# Reading a mixed greasy and charged helical surface: a minibinder against a DUF3102 protein

The difficulty with this site is that it asks for two kinds of chemistry at once. The target, a DUF3102 domain-containing protein from Eubacteriales, offers a helical surface where greasy side chains sit close to lysines, with a polar loop nearby. A binder needs oily side chains for the first, acids for the second and hydrogen-bonding groups for the third, each in the right place. Everything below, structures and outcomes alike, comes out of a model; nobody has measured any of it, so read the binding effects as predictions and not as experimental results.

Target sequence: MSDIIICDPAMTEAPLAMERTPQVIAAEINTIKHQAGRILLNSFIEIGRRLQEAKAQVNHGEWSTWLKESVNFSQNKAEKLMRIATAYGSLYPASLDTGTRTQALPNLTYSKALLLLGIPEEERADFAAELENEGMTTLELQKAVAEKKEALQERDQAQREKKLVVEAGKKSSQKIEKLIQANQELTKRLAENISKLDRLTAQNHSIE

Starting binder, a 76-residue minibinder: SDDDEEEEEARRLFRELISGMSPEAASPARLFWDVLLKDDVRAIFRRLARNPDDPDARDDAELVLMGATIIASYFQ

Predicted structure:
């Protein structure tokens, strides 16, 4: 096979690649920086996928021990990696859907991608779009994430308190209902015994 | 200014976390802080500086440092 491809000057000088101007070099440097970010995110996605697979096989109650002994991860770190895999796994390498808002997510920096994990999944595309369109700064996103986290914690706490109150009331109502039923049964038995005594009393009186 | 104080605290926290790392791990972490993923790493540590008691902020800081080690081994 001929290894020599005669370099057409027009192809060599295609407007984008021939000259090593500072602008072209800057673009190459920025591409390398973005490649590092993509490699990092992909690495965490792949680790997260393996953690999800392992969690499905490890016995309940043994997960933290397995994490520490097998891969030296805390449970919080493992959970974050699994969330990364769930949230961003479709971005790399062959799973891109060209017609969805997931295409906008590859433009996010690594730190912003991590921050968006704090936003409910159904809202992430809207927040990412506002960041891309410069309608929201990174600091505003941090505040929004913190506010949503706090609101969810308050809701969860209120829901837990509501469940405790409802369960206590249900138990009390059940106890009252059982006592009412027992009272009704005893009242019925007493009435029956009184009737029986009245019949026996009447029989004794008529024998006289 | 408050921004300068936050950046100084972020750098202090970064130095503190890498001081407990081996030279092999610390060198890639410094490259991340200085060059690669520079804006990302500094934003993560600024968030930790603003929220020192937030375990999520600390987890993200530790995660990116682990990532530096992974990237270094990838480019060997």
């Amino acid at each position: 096979m001929s290894d020599i491809i005669i370099c057409d000057p027009a192809m060599t000088e295609a407007p984008l690649a021939m000259e090593r101007t500072p602008q072209v070099i800057a673009a190459e440097i920025n591409t390398i920086k973005h490649q590092a970010g993509r490699i990092l995110l992909n690495s965490f996605i792949e680790i997260g996928r393996r953690l999800q697979e392992a969690k499905a096989q490890v016995n309940h109650g043994e997960w933290s021990t397995w994490l520490k002994e097998s891969v030296n991860f805390s449970q919080n770190k493992a959970e974050k990696l699994m969330r990364i895999a769930t949230a961003y796994g479709s971005l790399y390498p062959a799973s891109l859907d060209t017609g969805t808002r997931t295409q906008a997510l590859p433009n996010l920096t690594y730190s912003k991608a991590l921050l968006l994990l704090g936003i409910p999944e159904e809202e992430r595309a809207d927040f990412a779009a506002e960041l891309e369109n410069e309608g929201m700064t990174t600091l505003e996103l941090q505040k929004a994430v913190a506010e949503k986290k706090e609101a969810l914690q308050e809701r969860d706490q209120a829901q837990r308190e509501k469940k405790l109150v409802v369960e206590a009331g249900k138990k009390s109502s059940q106890k009252i209902e059982k006592l009412i039923q027992a009272n009704q049964e005893l009242t019925k038995r007493l009435a029956e015994n009184i009737s029986k005594l009245d019949r026996l009393t009447a029989q004794n009186h008529s024998i006289e | 200014s408050d921004d300068d104080e936050e950046e100084e605290e972020a750098r202090r926290l970064f130095r503190e976390l890498i001081s407990g790392m081996s030279p092999e791990a610390a060198s890639p972490a410094r490259l991340f802080w200085d060059v690669l993923l520079k804006d990302d790493v500094r934003a993560i540590f600024r968030r930790l500086a603003r929220n020192p008691d937030d375990p999520d902020a600390r987890d993200d800081a530790e995660l990116v440092l682990m990532g530096a080690t992974i990237i270094a081994s990838y480019f060997q």

In the starting model, helix 4 of the binder does much of the work. Its L63, M66, I70, I71 and Y74 lie along the target's greasy I39, L40 and F44, while D56 and D60 form salt bridges with the target's K80. Helix 3 brings D40 and I44 to the target's T109, Y110 and S111. Helix 2 and the loop after it supply L36 and L37, near the target's K33, A36 and G37.

## The Y110–S111 contact and the greasy groove

The first mutant carries L36I and I44N. It is predicted to bind far worse than the starting design, which stays the parent. In the parent, binder I44 packs against the target's Y110 and S111, and L36 only grazes K33 and A36. The model finds no binding pose it trusts for the mutant, so there are no new contacts to read. Swapping a greasy side chain for a polar one beside Y110 may be part of the cost, but the two replacements are not separated here.

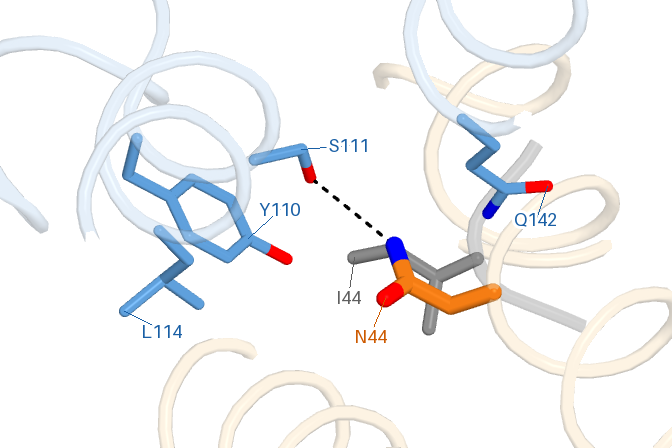
Close-up of I44N with the target's Y110, S111, L114 and Q142; the old side chain is gray, the new one orange and the target's residues blue. Throughout, dashed lines are the polar contacts of just the one model drawn; the text goes by what most predictions agree on, which may be fewer bonds.

Next comes I71V alone, on helix 4. This mutant outperforms the parent in silico and becomes the new parent, so V71 is carried forward. I71 packs on the target's I39 and L40; V71 keeps L40 and picks up A36. Elsewhere, binder L36 now packs on K33, D60 packs on K80, and E62 gains a salt bridge with K77. Valine is smaller but just as greasy, which probably suits a spot beside a residue as small as alanine.

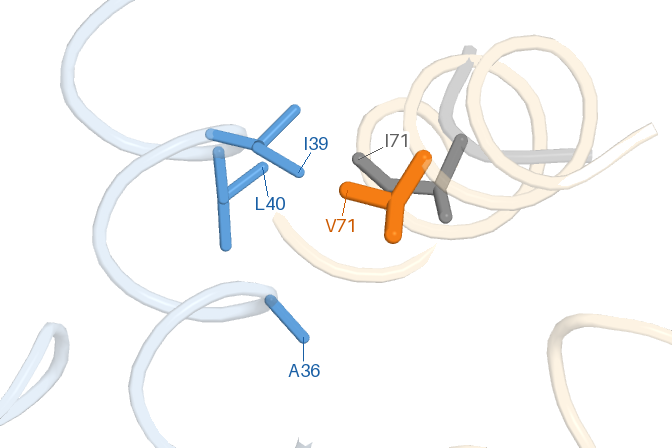
Close-up of I71V with the target's A36, I39 and L40.

L36I returns in the following mutant, this time with L63F. The pair underperforms the parent in silico and is dropped. F63 still packs on the target's F44, K80 and L81 and adds K77, while D59 gains a salt bridge with K77. Against that, I36 loses K33 and hardly meets A36, and D60 no longer packs on K80. The extra bulk of phenylalanine may disturb its neighbors, though either replacement could be responsible.

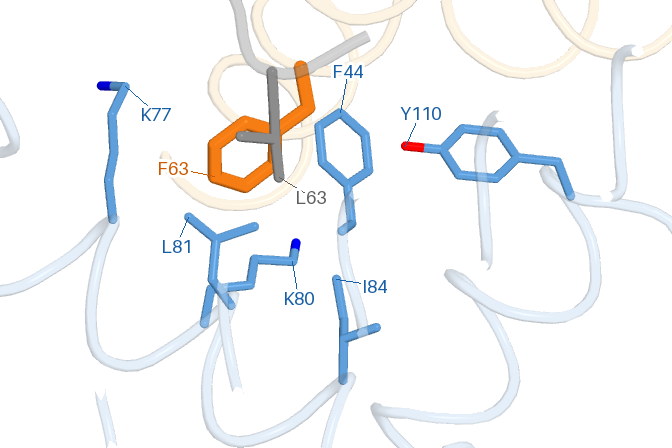
Close-up of L63F with the target's F44, K77, K80, L81, I84 and Y110.

V64L and I70Q, both on helix 4, make up the next mutant. Its predicted affinity decreases, and the parent stands. L64 packs on the target's Y110 just as V64 does. I70 lies loosely against S43, F44 and I47, and Q70 keeps only light contact with S43 and I47. The mutant also loses L36 on K33, L63 on F44, and a hydrogen bond from D40 to the backbone of Y110. A polar amide is likely a poor match for greasy F44 and I47, but the pair leaves the blame unassigned.

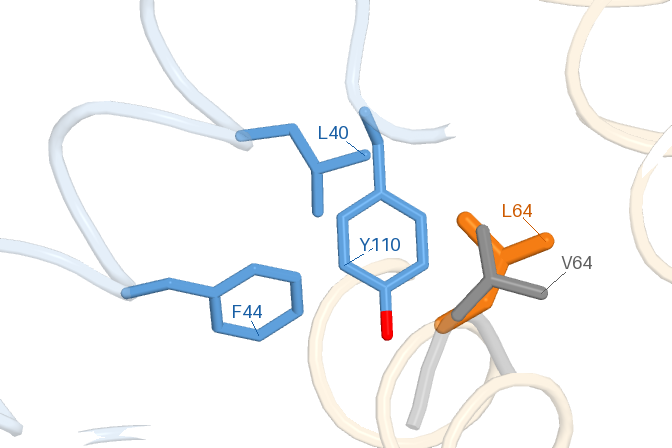
Close-up of V64L with the target's L40, F44 and Y110.

The mutant with D60Q and L63M is predicted to bind far worse, so neither replacement is kept. In the parent, D60 holds a salt bridge with the target's K80 and packs on K80 and L114, while L63 packs on F44, K80 and L81. No trustworthy pose emerges for the mutant. One plausible factor is charge: glutamine is neutral and cannot form a salt bridge with K80. What methionine contributes is unknown.

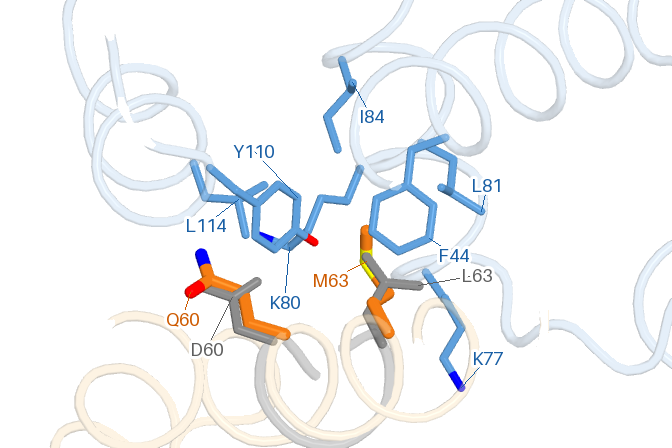
Close-up of L63M and D60Q with the target's F44, K77, K80, L81, I84, Y110 and L114.

## The T109–S111 loop and the K33–A36 edge

D40N is a single replacement on helix 3, and a very small one. Even so, the mutant is predicted to bind far worse, and D40 remains. The parent's D40 hydrogen-bonds to T109 and S111 and to the backbone of Y110 and S111, and it packs on Y110 and S111. The model offers no reliable pose for N40. Since asparagine is nearly the same size and still polar, the lost negative charge is the likeliest culprit.

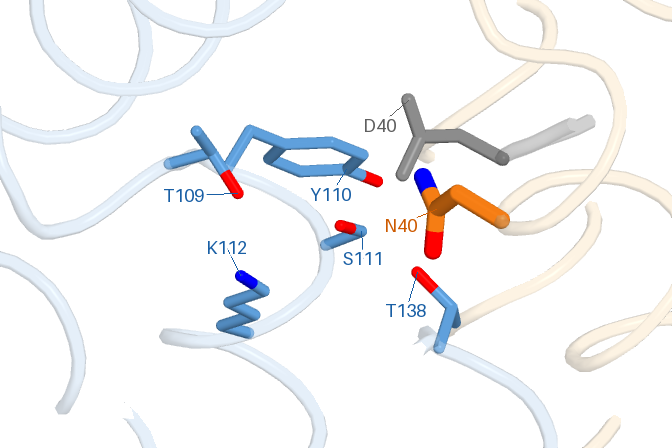
Close-up of D40N with the target's T109, Y110, S111, K112 and T138.

On helix 2, L36W also comes alone. It underperforms the parent in silico, and L36 stays. The leucine packs on the target's K33 and A36; the tryptophan leaves both and packs on I32 instead. Binder I44 gains L114, which evidently does not make up the difference. The larger side chain probably no longer fits the spot that leucine occupies.

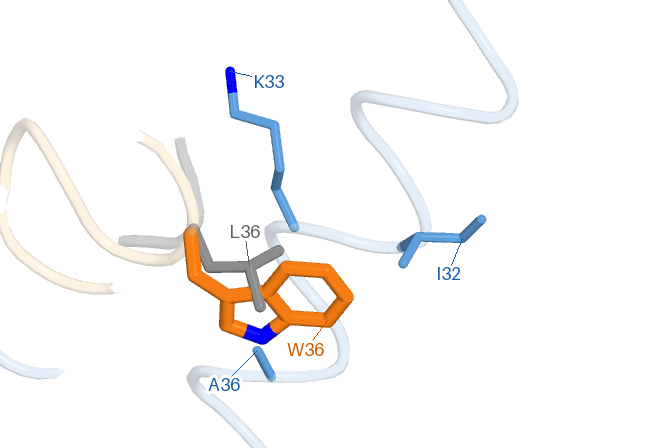
Close-up of L36W with the target's I32, K33 and A36.

D40T and I70Q are combined in the next mutant, which is predicted to bind far worse and is discarded. T40 replaces the aspartate that bonds to the target's T109–S111 stretch, and Q70 replaces an isoleucine resting lightly on S43, F44 and I47. Again no dependable pose appears. Threonine can hydrogen-bond but has no charge, so the result fits the idea that position 40 needs an acid, without proving it.

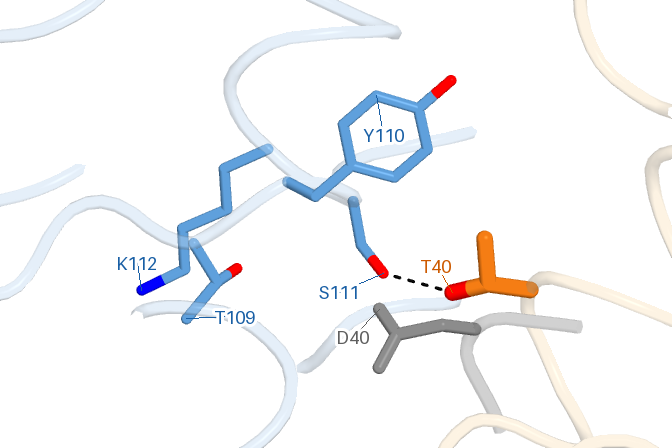
Close-up of D40T with the target's T109, Y110, S111 and K112.

The mutant with L36P and L63V shows a decrease in predicted affinity, and the parent is unchanged. P36 keeps K33 but loses A36. V63 holds F44, trades K80 and L81 for K77 and Y110, and is simply a smaller greasy side chain. L37 moves from G37 to L40, and D39 gains contacts at T137 and T138, but D40 and I44 both stop packing on Y110. Those losses may outweigh the gains; which replacement causes them cannot be told.

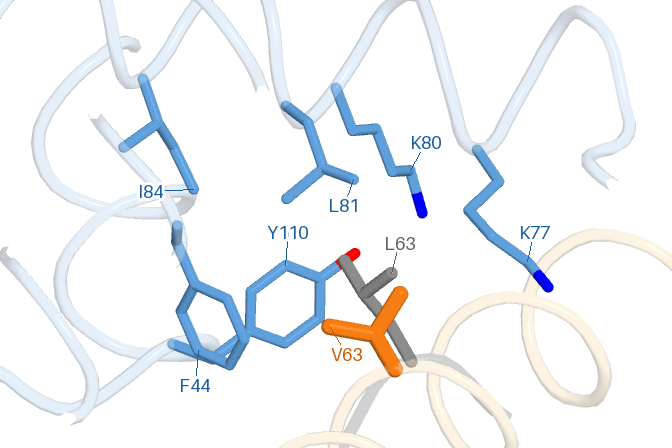
Close-up of L63V with the target's F44, K77, K80, L81, I84 and Y110.

## The lysine patch and the end of helix 4

D59P and E62Q fall on the stretch of helix 4 that faces the target's lysines. Together they are predicted to make binding far worse, and they are not carried forward. D59 only brushes N76 in the parent, whereas E62 forms a salt bridge with K77. No pose for the mutant earns the model's confidence. Glutamine removes the charge that pairs with K77, and proline tends to disrupt helices, so either could do the damage.

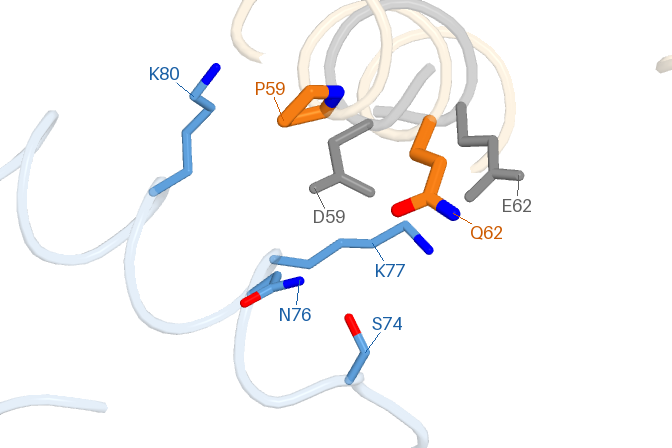
Close-up of E62Q and D59P, the variant laid onto the earlier design's pose, with the target's S74, N76, K77 and K80.

E62L and F75V give another mutant predicted to bind far worse, leaving the parent in place. F75, near the end of helix 4, packs on the target's I32 and I39; V75 has no lasting contact with the target, and neither does L62. M66 comes to rest on K77, but L36 loses K33 and D60 loses its packing on K80. Leucine cannot offer K77 a negative charge, which is a likely part of the problem; the share due to V75 is unclear.

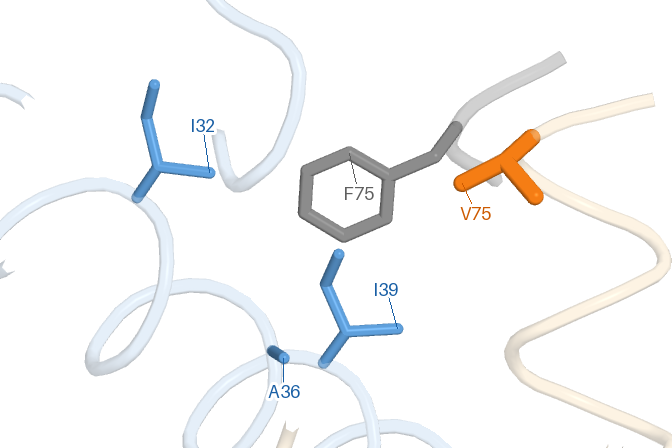
Close-up of F75V with the target's I32, A36 and I39.

L36F and D40F put an aromatic ring at each of two positions already visited. The mutant is predicted to bind far worse and goes no further. L36 gives up its place on K33 and A36, and D40 its hydrogen bonds to T109, Y110 and S111. With no believable pose, the contacts cannot say more. Phenylalanine's side chain has neither charge nor hydrogen-bonding groups, a probable handicap at position 40.

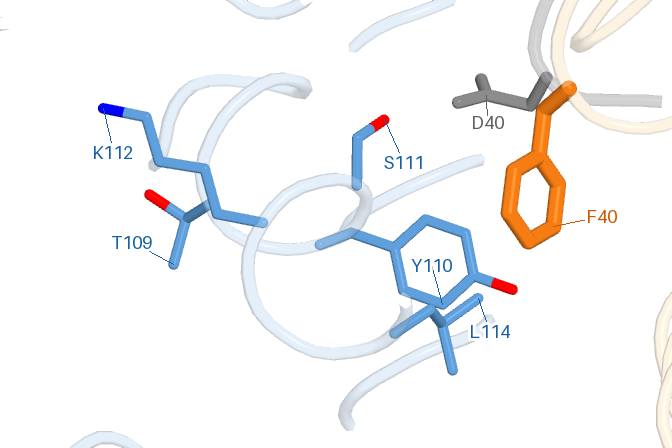
Close-up of D40F with the target's T109, Y110, S111, K112 and L114.

V64L reappears, now with F75L. This mutant is predicted to bind better than the parent, so L64 and L75 join V71 in the new parent. L64 packs on Y110 as before, and L75 touches I39 only lightly. D59 gains packing and a salt bridge with K77, and the backbone of D60 hydrogen-bonds to Y110. There are losses too: D40 no longer packs on Y110, R50 drops its hydrogen bond to Q142, and D60 its packing on K80. The added charge pairing at K77 may tip the balance, but the credit belongs to the pair.

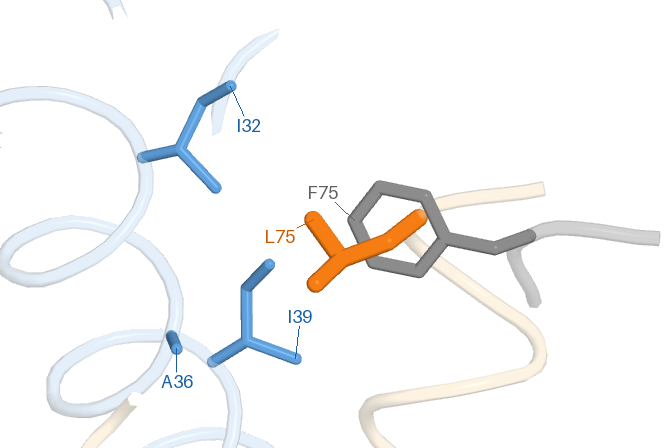
Close-up of F75L with the target's I32, A36 and I39.

E62A tests the lysine partner by itself. The mutant is predicted to bind far worse, and E62 stays. E62 packs on K77 and forms a salt bridge with it; A62 has no steady contact with the target. D59 also loses its packing and salt bridge with K77, and D60 its backbone hydrogen bond to Y110. R47 gains L115 and Q142, and R50 bonds to Q142 again, without compensating. Losing the negative charge facing a lysine is the simplest explanation.

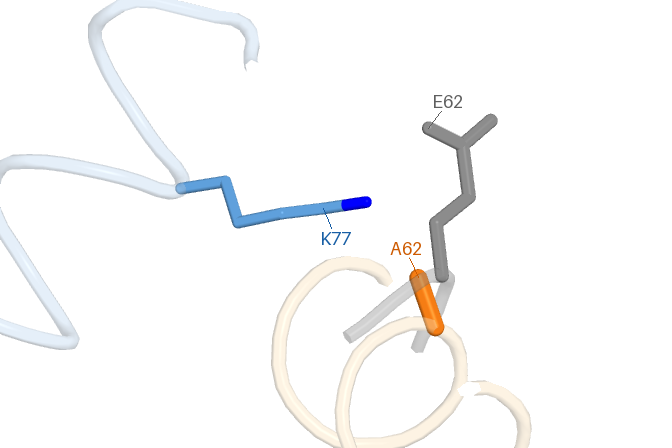
Close-up of E62A with the target's K77.

## Where helices 2 and 3 meet the target

I44N comes back, paired this time with L36Q. The mutant outperforms the parent in silico, and Q36 and N44 are carried forward. Q36 keeps A36 but gives up K33. N44 exchanges the packing of I44 on Y110 and S111 for a hydrogen bond to S111. The whole pose shifts: F32 packs on L40, A43 packs on L139, and D40 hydrogen-bonds to T138 while losing its bonds to S111. A polar side chain probably suits S111 in this arrangement. The earlier failure of N44 came with I36 and in an older parent, so its setting seems to matter.

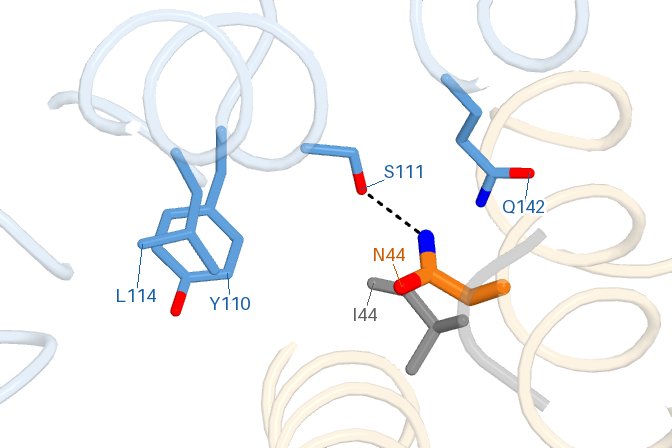
Close-up of I44N with the target's Y110, S111, L114 and Q142.

L37W and D39Q sit at the junction of helices 2 and 3. The mutant is predicted to bind far worse, and the parent keeps L37 and D39. L37 packs on the target's G37 and T109, while D39 only skims T137 and T138. The model commits to no pose for the mutant. Tryptophan is much larger than leucine and may not be accommodated there, but D39Q could also contribute.

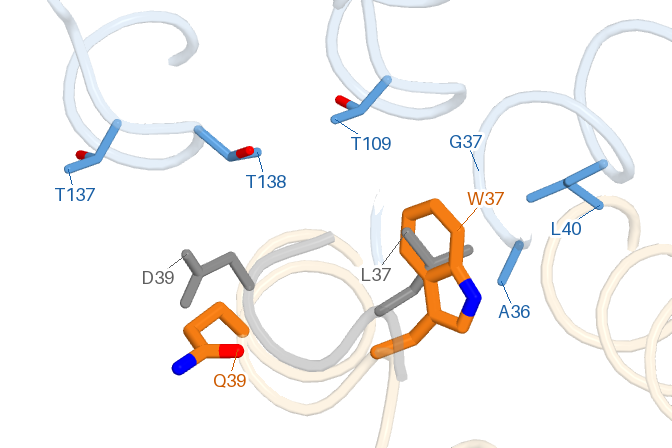
Close-up of L37W and D39Q with the target's A36, G37, L40, T109, T137 and T138.

## The finished interface

The best design is therefore the parent holding L36Q, I44N, V64L, I71V and F75L, and it is predicted to bind far better than the starting binder. In its confident model, V71 packs on A36, I39 and L40, and L75 on Q35 and I39. E62 pairs with K77, while D56 and D60 pair with K80. D40 hydrogen-bonds to T109 and T138, N44 to S111, and R50 to Q142.

Final binder: SDDDEEEEEARRLFRELISGMSPEAASPARLFWDVQLKDDVRANFRRLARNPDDPDARDDAELLLMGATIVASYLQ

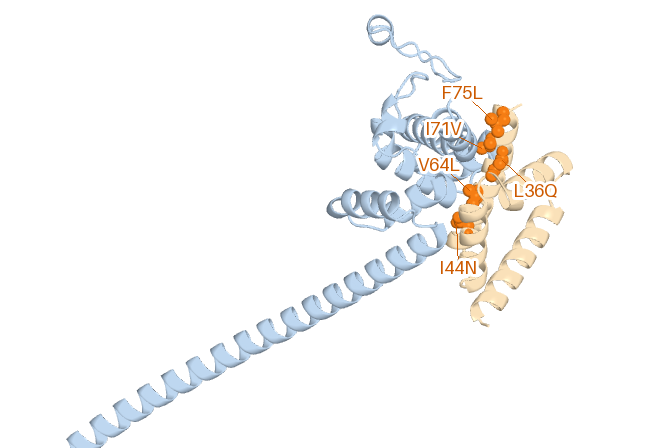
The whole final complex, with the target pale blue, the binder pale orange, and the side chains that differ from the start shown as orange spheres.

## What this target wants from a binder

The predictions favor keeping an acid at binder position 40, opposite the target's T109–S111 loop. Asparagine alone is enough to spoil the modelled binding, and threonine and phenylalanine fare no better, though each of those came with a second replacement.

They also favor negative charge facing the target's lysines. E62 opposite K77 is the best supported case: alanine alone is strongly unfavorable, and the mutants with glutamine or leucine there agree. D60 opposite K80 probably follows the same rule, but it was changed only alongside L63.

Along the greasy groove of I39, L40 and F44, the side chains should be oily and well sized. Valine at 71 is favored on its own evidence. Leucine at 63 looks worth keeping, since phenylalanine, methionine and valine all appear in weaker mutants, always with company. Glutamine at 70 is suspect for the same reason. Leucines at 64 and 75 are favored as a pair; L64 also appears in a weaker mutant beside Q70, so it is no guarantee alone.

Position 36 tolerates change, but tryptophan is unfavorable by itself. Glutamine there works in combination with asparagine at 44, where a hydrogen bond to S111 can replace greasy packing. That same asparagine fails beside isoleucine at 36 in an earlier parent, so the two positions are best considered together. At 37, leucine is the safer choice over tryptophan, with the caveat that D39 changed too.

The things to avoid, then, are neutralizing the acids at 40 and 62, and adding bulk at 36 or, more tentatively, at 37.